The target is an HNHc domain containing protein from an uncultured Caudovirales phage.

Target sequence: MKRSTIRRTIKHKDPVTPGVRELVLKRDRGCIASRIGMPGLCGSQFGPSPYPTLEIDHVNNAGLGKRGPSTQENLVTLCGLHHRMKTEQGRIWRPKINDYLSELYSES

Starting nanobody, numbered sequentially along the chain: QVQLQESGGGLVQAGGSLRLSCAVSGISSLPKIMYWYRQAPGKQRELVAIILKNLNPTYADSAKGRFTISRDNTKNTVYLQMDNLKPEDTAVYYCNALHLNTEYWGQGTQVTVSS

Here is the predicted structure of the unmutated complex.
Amino acid sequence: MKRSTIRRTIKHKDPVTPGVRELVLKRDRGCIASRIGMPGLCGSQFGPSPYPTLEIDHVNNAGLGKRGPSTQENLVTLCGLHHRMKTEQGRIWRPKINDYLSELYSES
Amino acid sequence: QVQLQESGGGLVQAGGSLRLSCAVSGISSLPKIMYWYRQAPGKQRELVAIILKNLNPTYADSAKGRFTISRDNTKNTVYLQMDNLKPEDTAVYYCNALHLNTEYWGQGTQVTVSS
């Protein structure tokens, strides 16, 4: 699966490896916004598009303003539009994204 | 070894209905997320529907309002109910699963919709 060329990953101490990125993209089969009830059409950071950009979101933080771990259990695929929405409205959407991940990785 | 087996395809007239089944073996319970795909002759394989255990299913635009994905955890089976079928729904339908980071595909079942 091809990396998005629209967004450059900013280097940090725990980057998303190509293998983890591929697993997350394959798992999610696109933007997961509709599965968690996010409104609006998928697109880029510039608006709705029939060809949305796909980005990998770190769902939970590690505290002190730092991103949480770059593992499949803390990563989801969102289009640019919905990724921006999650960033701006994290208090609303982070719990719903965590419900999605909990369904995938919960033992019971 | 996880194995997926589709069934329930066949020939149906436009406006008719079919229910496809995907029986999953080799594991004690259905994977947490299951998919239906289809591939028409000369076209790319396309996603039709996604089902999770407790969240709402998701459908491709072409399937919304006509197709219903469901799961029966006691039978380790996923279904695709297809209503109001159209000739453009003619394709081989595949169920698909991701289990322990490995992707599995069934052999497919042919659906043919005549006018």

All structures and binding effects here are computed, not measured, and may be mistaken.

## Step 1: position 54

What does proline in place of Asn54 do, where the binder's CDR2 loop hydrogen-bonds through its backbone to target Glu103?

The model finds the design less likely to bind and cannot place it with confidence. Proline's rigid ring may distort the loop. The starting design remains the template, the best so far.

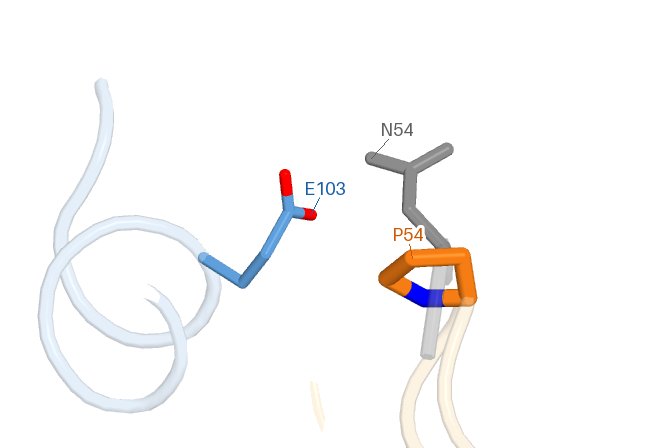
Proline in place of Asn54 near target Glu103, with the old side chain gray, the new one orange and the target's residues blue. In every panel, a dashed line is a polar contact in that particular model; only those that persist from model to model count as bonds in the text.

## Step 2: positions 35, 54 and 58

How about threonine in place of Tyr35, alanine in place of Asn54 and tryptophan in place of Thr58? Tyr35 hydrogen-bonds to the target's Arg27 backbone and rests on its Arg29, Asn54 meets its Glu103, and Thr58 grazes its Ser34 and Arg35.

Binding becomes far less likely in the model. No reliable pose emerges, and no single swap can be blamed.

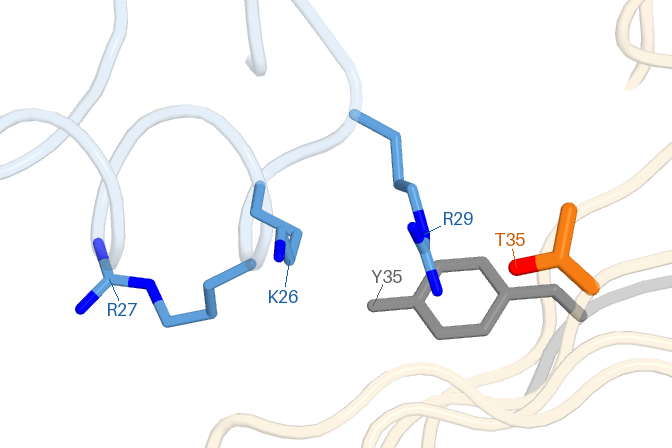
Threonine in place of Tyr35, with target Lys26, Arg27 and Arg29.

## Step 3: position 50

What follows from tyrosine in place of Ile50, a CDR2 residue that only brushes target Arg35?

By the model, this variant is much less likely to bind. Its placement is uncertain; the ring may be too bulky here.

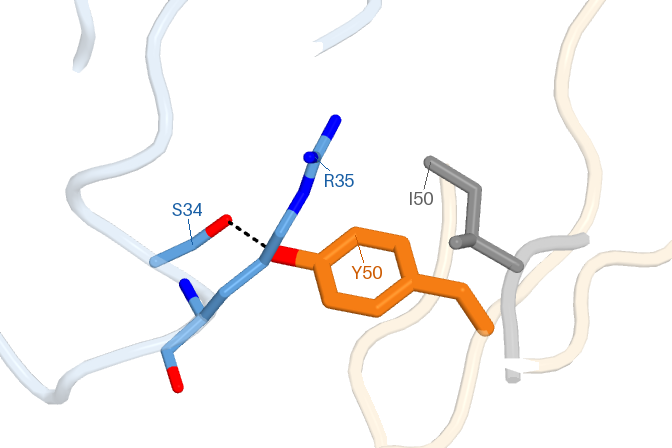
Tyrosine in place of Ile50, with target Ser34 and Arg35.

## Step 4: positions 35, 50 and 98

What about glutamine in place of Tyr35, phenylalanine in place of Ile50 and methionine in place of Leu98? The old residues touch the target at Arg27 and Arg29, lightly at Arg35, and at Lys26 and Arg27, respectively.

The predicted chance of binding falls sharply. With no dependable pose, contacts cannot explain why. The template is unchanged.

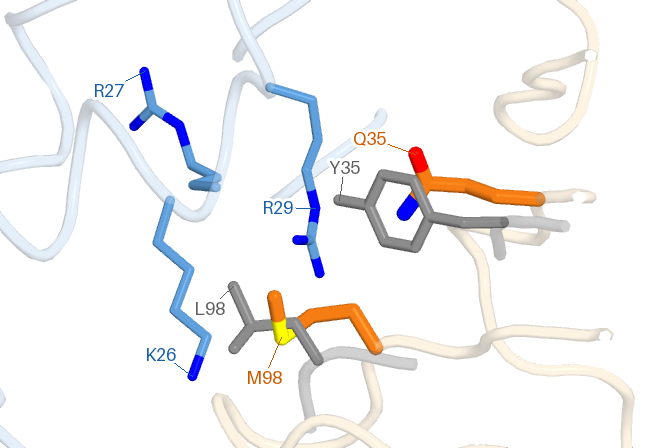
Methionine in place of Leu98 and glutamine in place of Tyr35, with target Lys26, Arg27 and Arg29.

## Step 5: position 55

How does phenylalanine in place of Leu55 fare? This CDR2 leucine lies against target Tyr100 and makes a backbone hydrogen bond to target Glu103.

The model rates it far more likely to bind, and it becomes the template. The ring contacts the target's Arg35, Ile36, Asp99, Tyr100 and Glu103, probably filling the space between these helical residues better than leucine. Binder Lys32 also gains hydrogen bonds, and binder Ile50 reaches target Arg29.

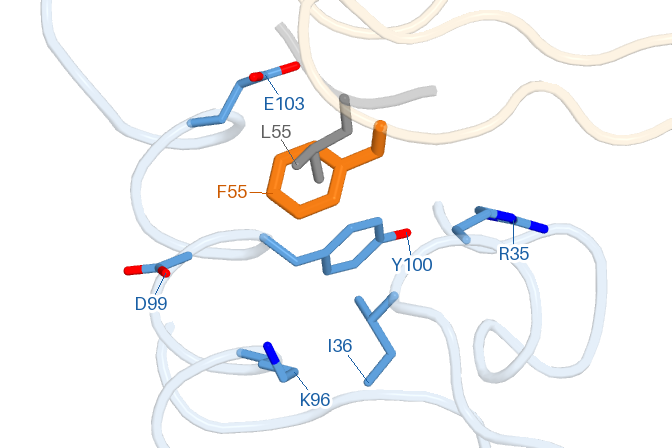
Phenylalanine in place of Leu55, with target Arg35, Ile36, Asp99, Tyr100 and Glu103.

## Step 6: position 35

What comes of glutamate in place of Tyr35, the CDR1 residue bonded to the target's Arg27 backbone and lying against its Arg29?

Binding is much less likely, by the model, and no pose is trustworthy. An acid might seem suited to arginines, but it probably cannot replace tyrosine's reach and flat face.

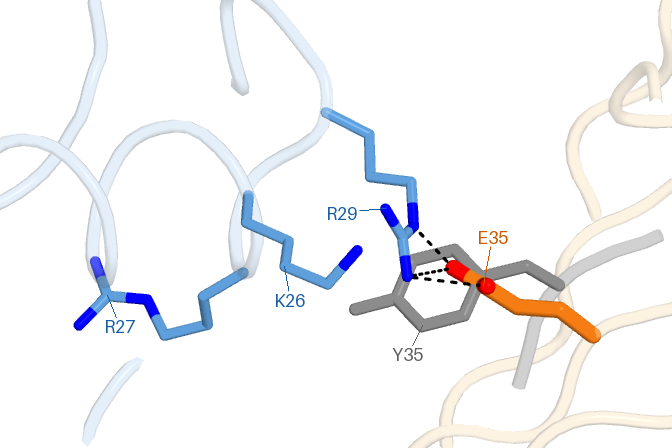
Glutamate in place of Tyr35, with target Lys26, Arg27 and Arg29.

## Step 7: positions 32, 54 and 101

What if the binder has glutamine in place of Lys32, valine in place of Asn54 and histidine in place of Asn101? Lys32 touches the target's Glu103, Leu104 and Ser106, Asn54 bonds to its Glu103, and Asn101 meets its Leu23.

The model makes this design far less likely to bind and leaves its position unresolved. Losing lysine's charge may matter, but the swaps cannot be separated.

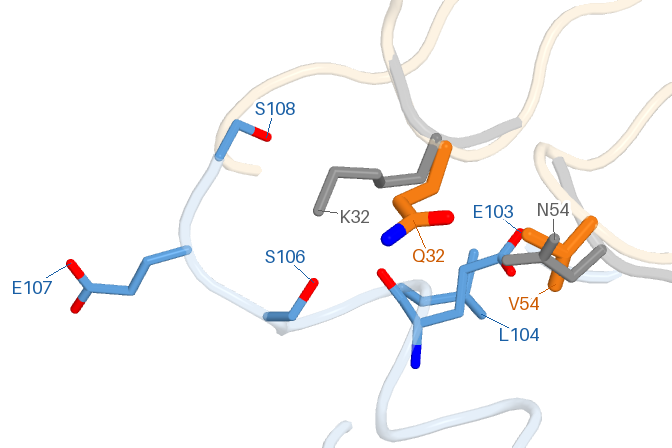
Glutamine in place of Lys32 and valine in place of Asn54, overlaid on the template's pose near target Glu103, Leu104 and Ser106.

## Step 8: position 55

What happens with glutamine in place of Phe55, whose ring sits among target Arg35, Ile36, Asp99, Tyr100 and Glu103?

Modelled binding becomes far less likely, with no convincing pose. A flexible polar side chain is probably a poor substitute for nonpolar packing.

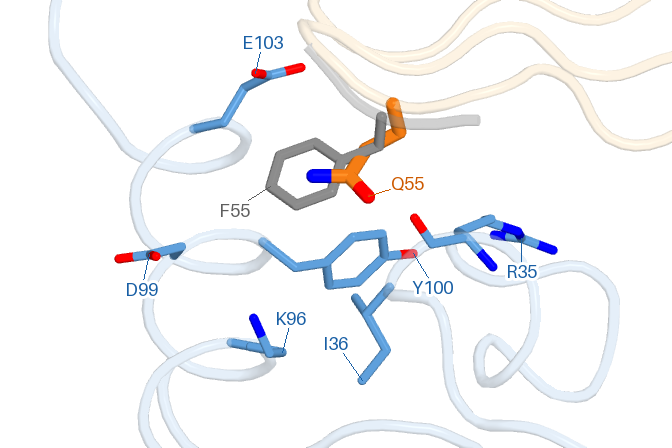
Glutamine in place of Phe55, overlaid on the template's pose near target Arg35, Ile36 and Tyr100.

## Step 9: position 33

And tryptophan in place of Ile33, which leans from CDR1 onto target Leu104?

This variant is much less likely to bind, according to the model. It finds no settled position, perhaps because the double ring crowds the interface.

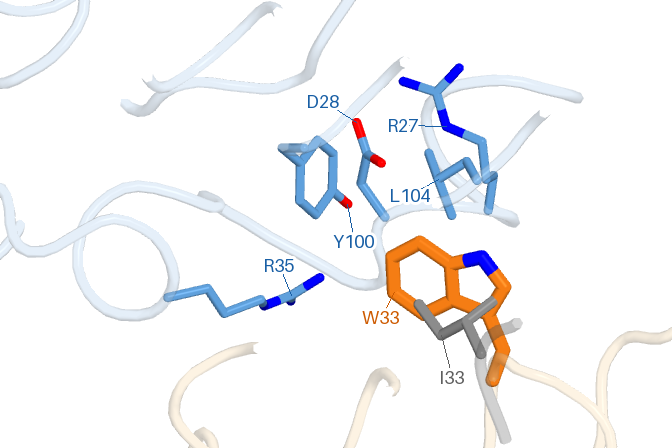
Tryptophan in place of Ile33, with target Arg27, Tyr100 and Leu104.

## Step 10: position 55

What does tyrosine in place of Phe55 change, adding a hydroxyl to the ring beside target Arg35, Ile36 and Tyr100?

The likelihood of binding drops steeply in the model. Tyrosine hydrogen-bonds to the backbone of target Asp99 and Tyr100 but leaves Arg35 and Ile36, and binder Asn56 loses its hold on target Arg35. Accommodating the hydroxyl seems to cost more than the new bonds return.

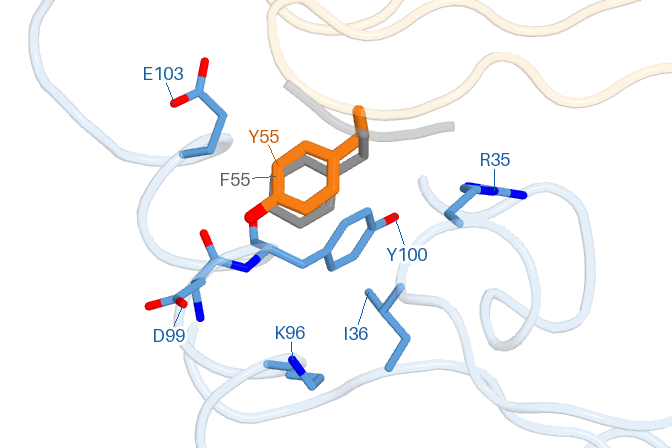
Tyrosine in place of Phe55, with target Arg35, Ile36, Asp99 and Tyr100.

## Step 11: positions 29, 33 and 54

What is the effect of leucine in place of Ser29, leucine in place of Ile33 and glycine in place of Asn54? Ser29 has no lasting target contact, Ile33 touches target Leu104, and Asn54 hydrogen-bonds to target Glu103.

By the model, the design is more likely to bind, and all three swaps enter the template. Leu33 touches target Arg27 as well as Leu104, while Leu29 and Gly54 make no regular contact. Binder Lys32 gains a salt bridge to target Glu103, though some other contacts go. This step alone cannot divide the credit.

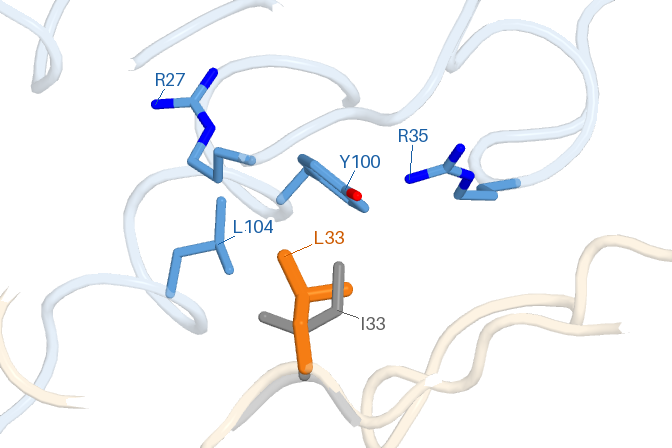
Leucine in place of Ile33, with target Arg27 and Leu104.

## Step 12: position 50

How does the binder respond to tryptophan in place of Ile50, which now rests on target Arg29 and Arg35?

It is far less likely to bind, the model says. Tryptophan keeps only the Arg35 contact, and binder Phe55 loses that same arginine. As with tyrosine here, bulk probably disturbs the fit.

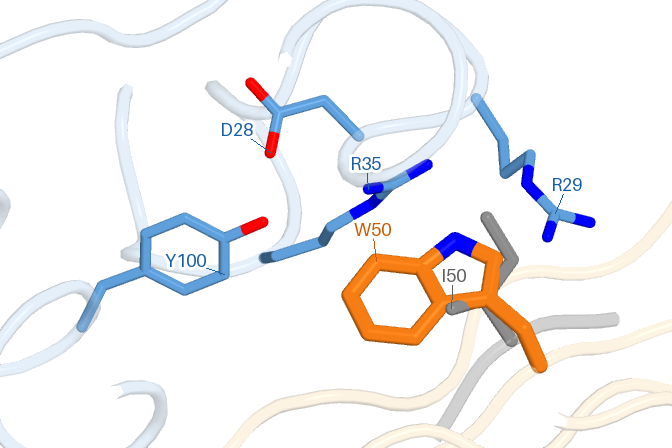
Tryptophan in place of Ile50, with target Arg29 and Arg35.

## Step 13: position 103

What about glutamine in place of the binder's own Glu103, a CDR3 residue forming salt bridges with target Lys26 and Arg29?

The model judges binding much less likely and offers no firm pose. Glutamine has a similar shape but is neutral, so the negative charge appears to be what counts.

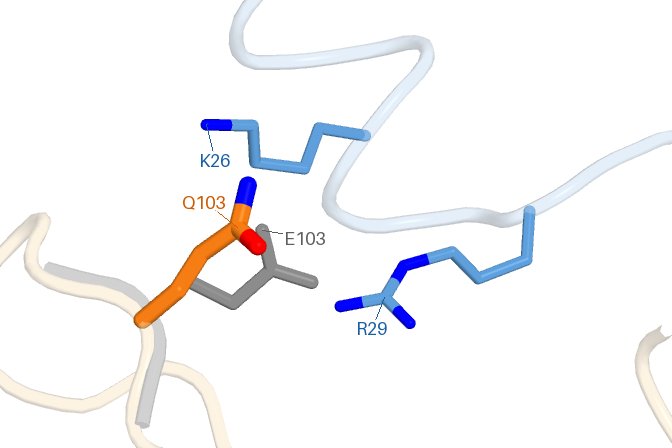
Glutamine in place of binder Glu103, overlaid on the template's pose near target Lys26 and Arg29.

## Step 14: positions 29, 35 and 56

What results from arginine in place of Leu29, phenylalanine in place of Tyr35 and aspartate in place of Asn56? Leu29 has no stable contact, Tyr35 engages target Arg27 and Arg29, and Asn56 hydrogen-bonds to the backbone of target Ser34 and Arg35.

Together they leave the design far less likely to bind in the model. The new arginine bonds to the backbone of target Glu107 and Ser108, but Phe35 lacks the hydrogen bond to Arg27, and Asp56 only skims the target. These losses may outweigh the gain.

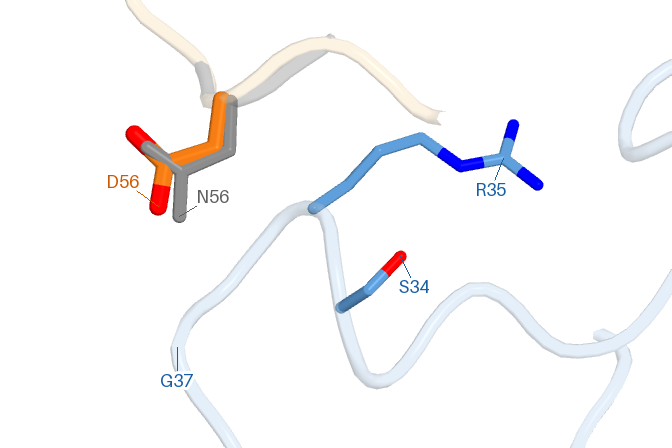
Aspartate in place of Asn56, with target Ser34, Arg35 and Gly37.

## Step 15: position 55

What happens with glycine in place of Phe55, removing the ring beside target Ile36 and Tyr100?

The modelled prospect of binding falls a long way. Glycine merely grazes target Glu103, and binder Lys32 loses its salt bridge. New contacts elsewhere apparently cannot make up for the emptied site.

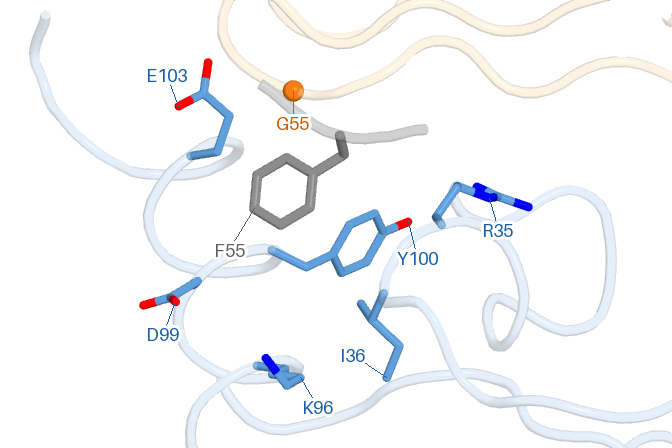
Glycine in place of Phe55, with target Ile36, Tyr100 and Glu103.

## Step 16: position 98

Where does tryptophan in place of Leu98 lead, at a CDR3 position touching target Arg27?

The variant is less likely to bind, by the model. Tryptophan keeps Arg27 and adds target Leu23, Leu104 and Tyr105, so the contacts do not explain the decline.

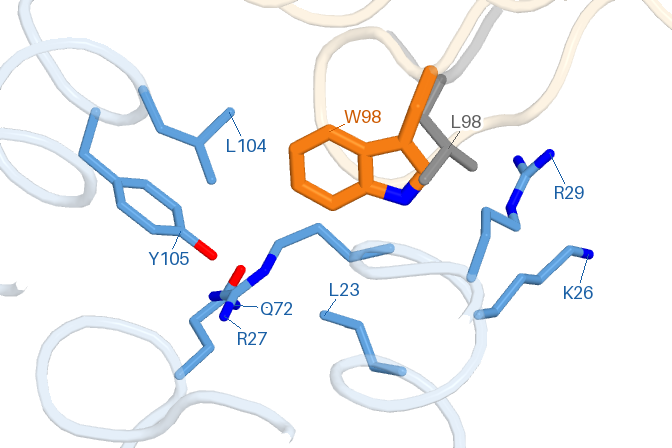
Tryptophan in place of Leu98, with target Leu23, Arg27, Leu104 and Tyr105.

## Step 17: position 55

How does alanine in place of Phe55 compare, in the space bordered by target Arg35, Ile36 and Tyr100?

Binding is predicted to be far less likely, and the pose is unclear. A methyl group is nonpolar but presumably too small to span the site.

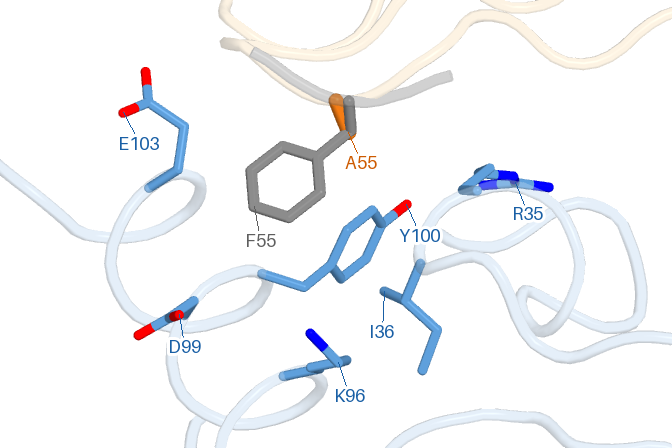
Alanine in place of Phe55, overlaid on the template's pose near target Arg35, Ile36 and Tyr100.

## Step 18: position 54

What follows from asparagine in place of Gly54, restoring the original residue where glycine has no steady contact?

The model finds it less likely to bind. Asparagine hardly reaches target Glu103, and binder Lys32 loses its salt bridge there. This lone swap suggests that glycine contributes in step 11, perhaps by letting the loop relax or leaving room for lysine. The template stands.

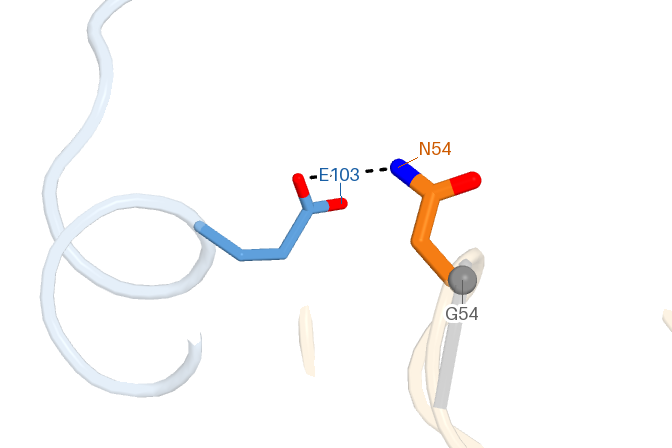
Asparagine in place of Gly54, with target Glu103.

## What this target favors

The best design is the template from step 11, carrying Leu29, Leu33, Gly54 and Phe55. The model places it confidently and finds it far more likely to bind than the start.

Final sequence: QVQLQESGGGLVQAGGSLRLSCAVSGISLLPKLMYWYRQAPGKQRELVAIILKGFNPTYADSAKGRFTISRDNTKNTVYLQMDNLKPEDTAVYYCNALHLNTEYWGQGTQVTVSS

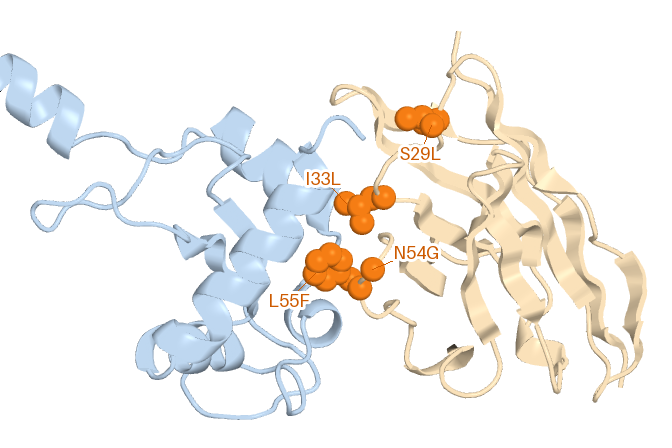
The final complex, with the target pale blue, the binder pale orange and the changed side chains as orange spheres.

The predictions favor phenylalanine at binder position 55, against target Arg35, Ile36 and Tyr100; smaller or more polar residues fare worse. They favor glycine at 54 and medium aliphatic side chains at 33, 50 and 98, where large rings are best avoided.

They also favor keeping the binder's negative Glu103 opposite target Lys26 and Arg29, and its Tyr35 bonded to the target's Arg27 backbone. Binder Tyr37 and Asn96 bond to target Arg29, Lys32 pairs with target Glu103, and Asn56 holds the backbone of target Ser34 and Arg35, though none of these four is tested alone. Extra contacts are no guarantee of better predicted binding.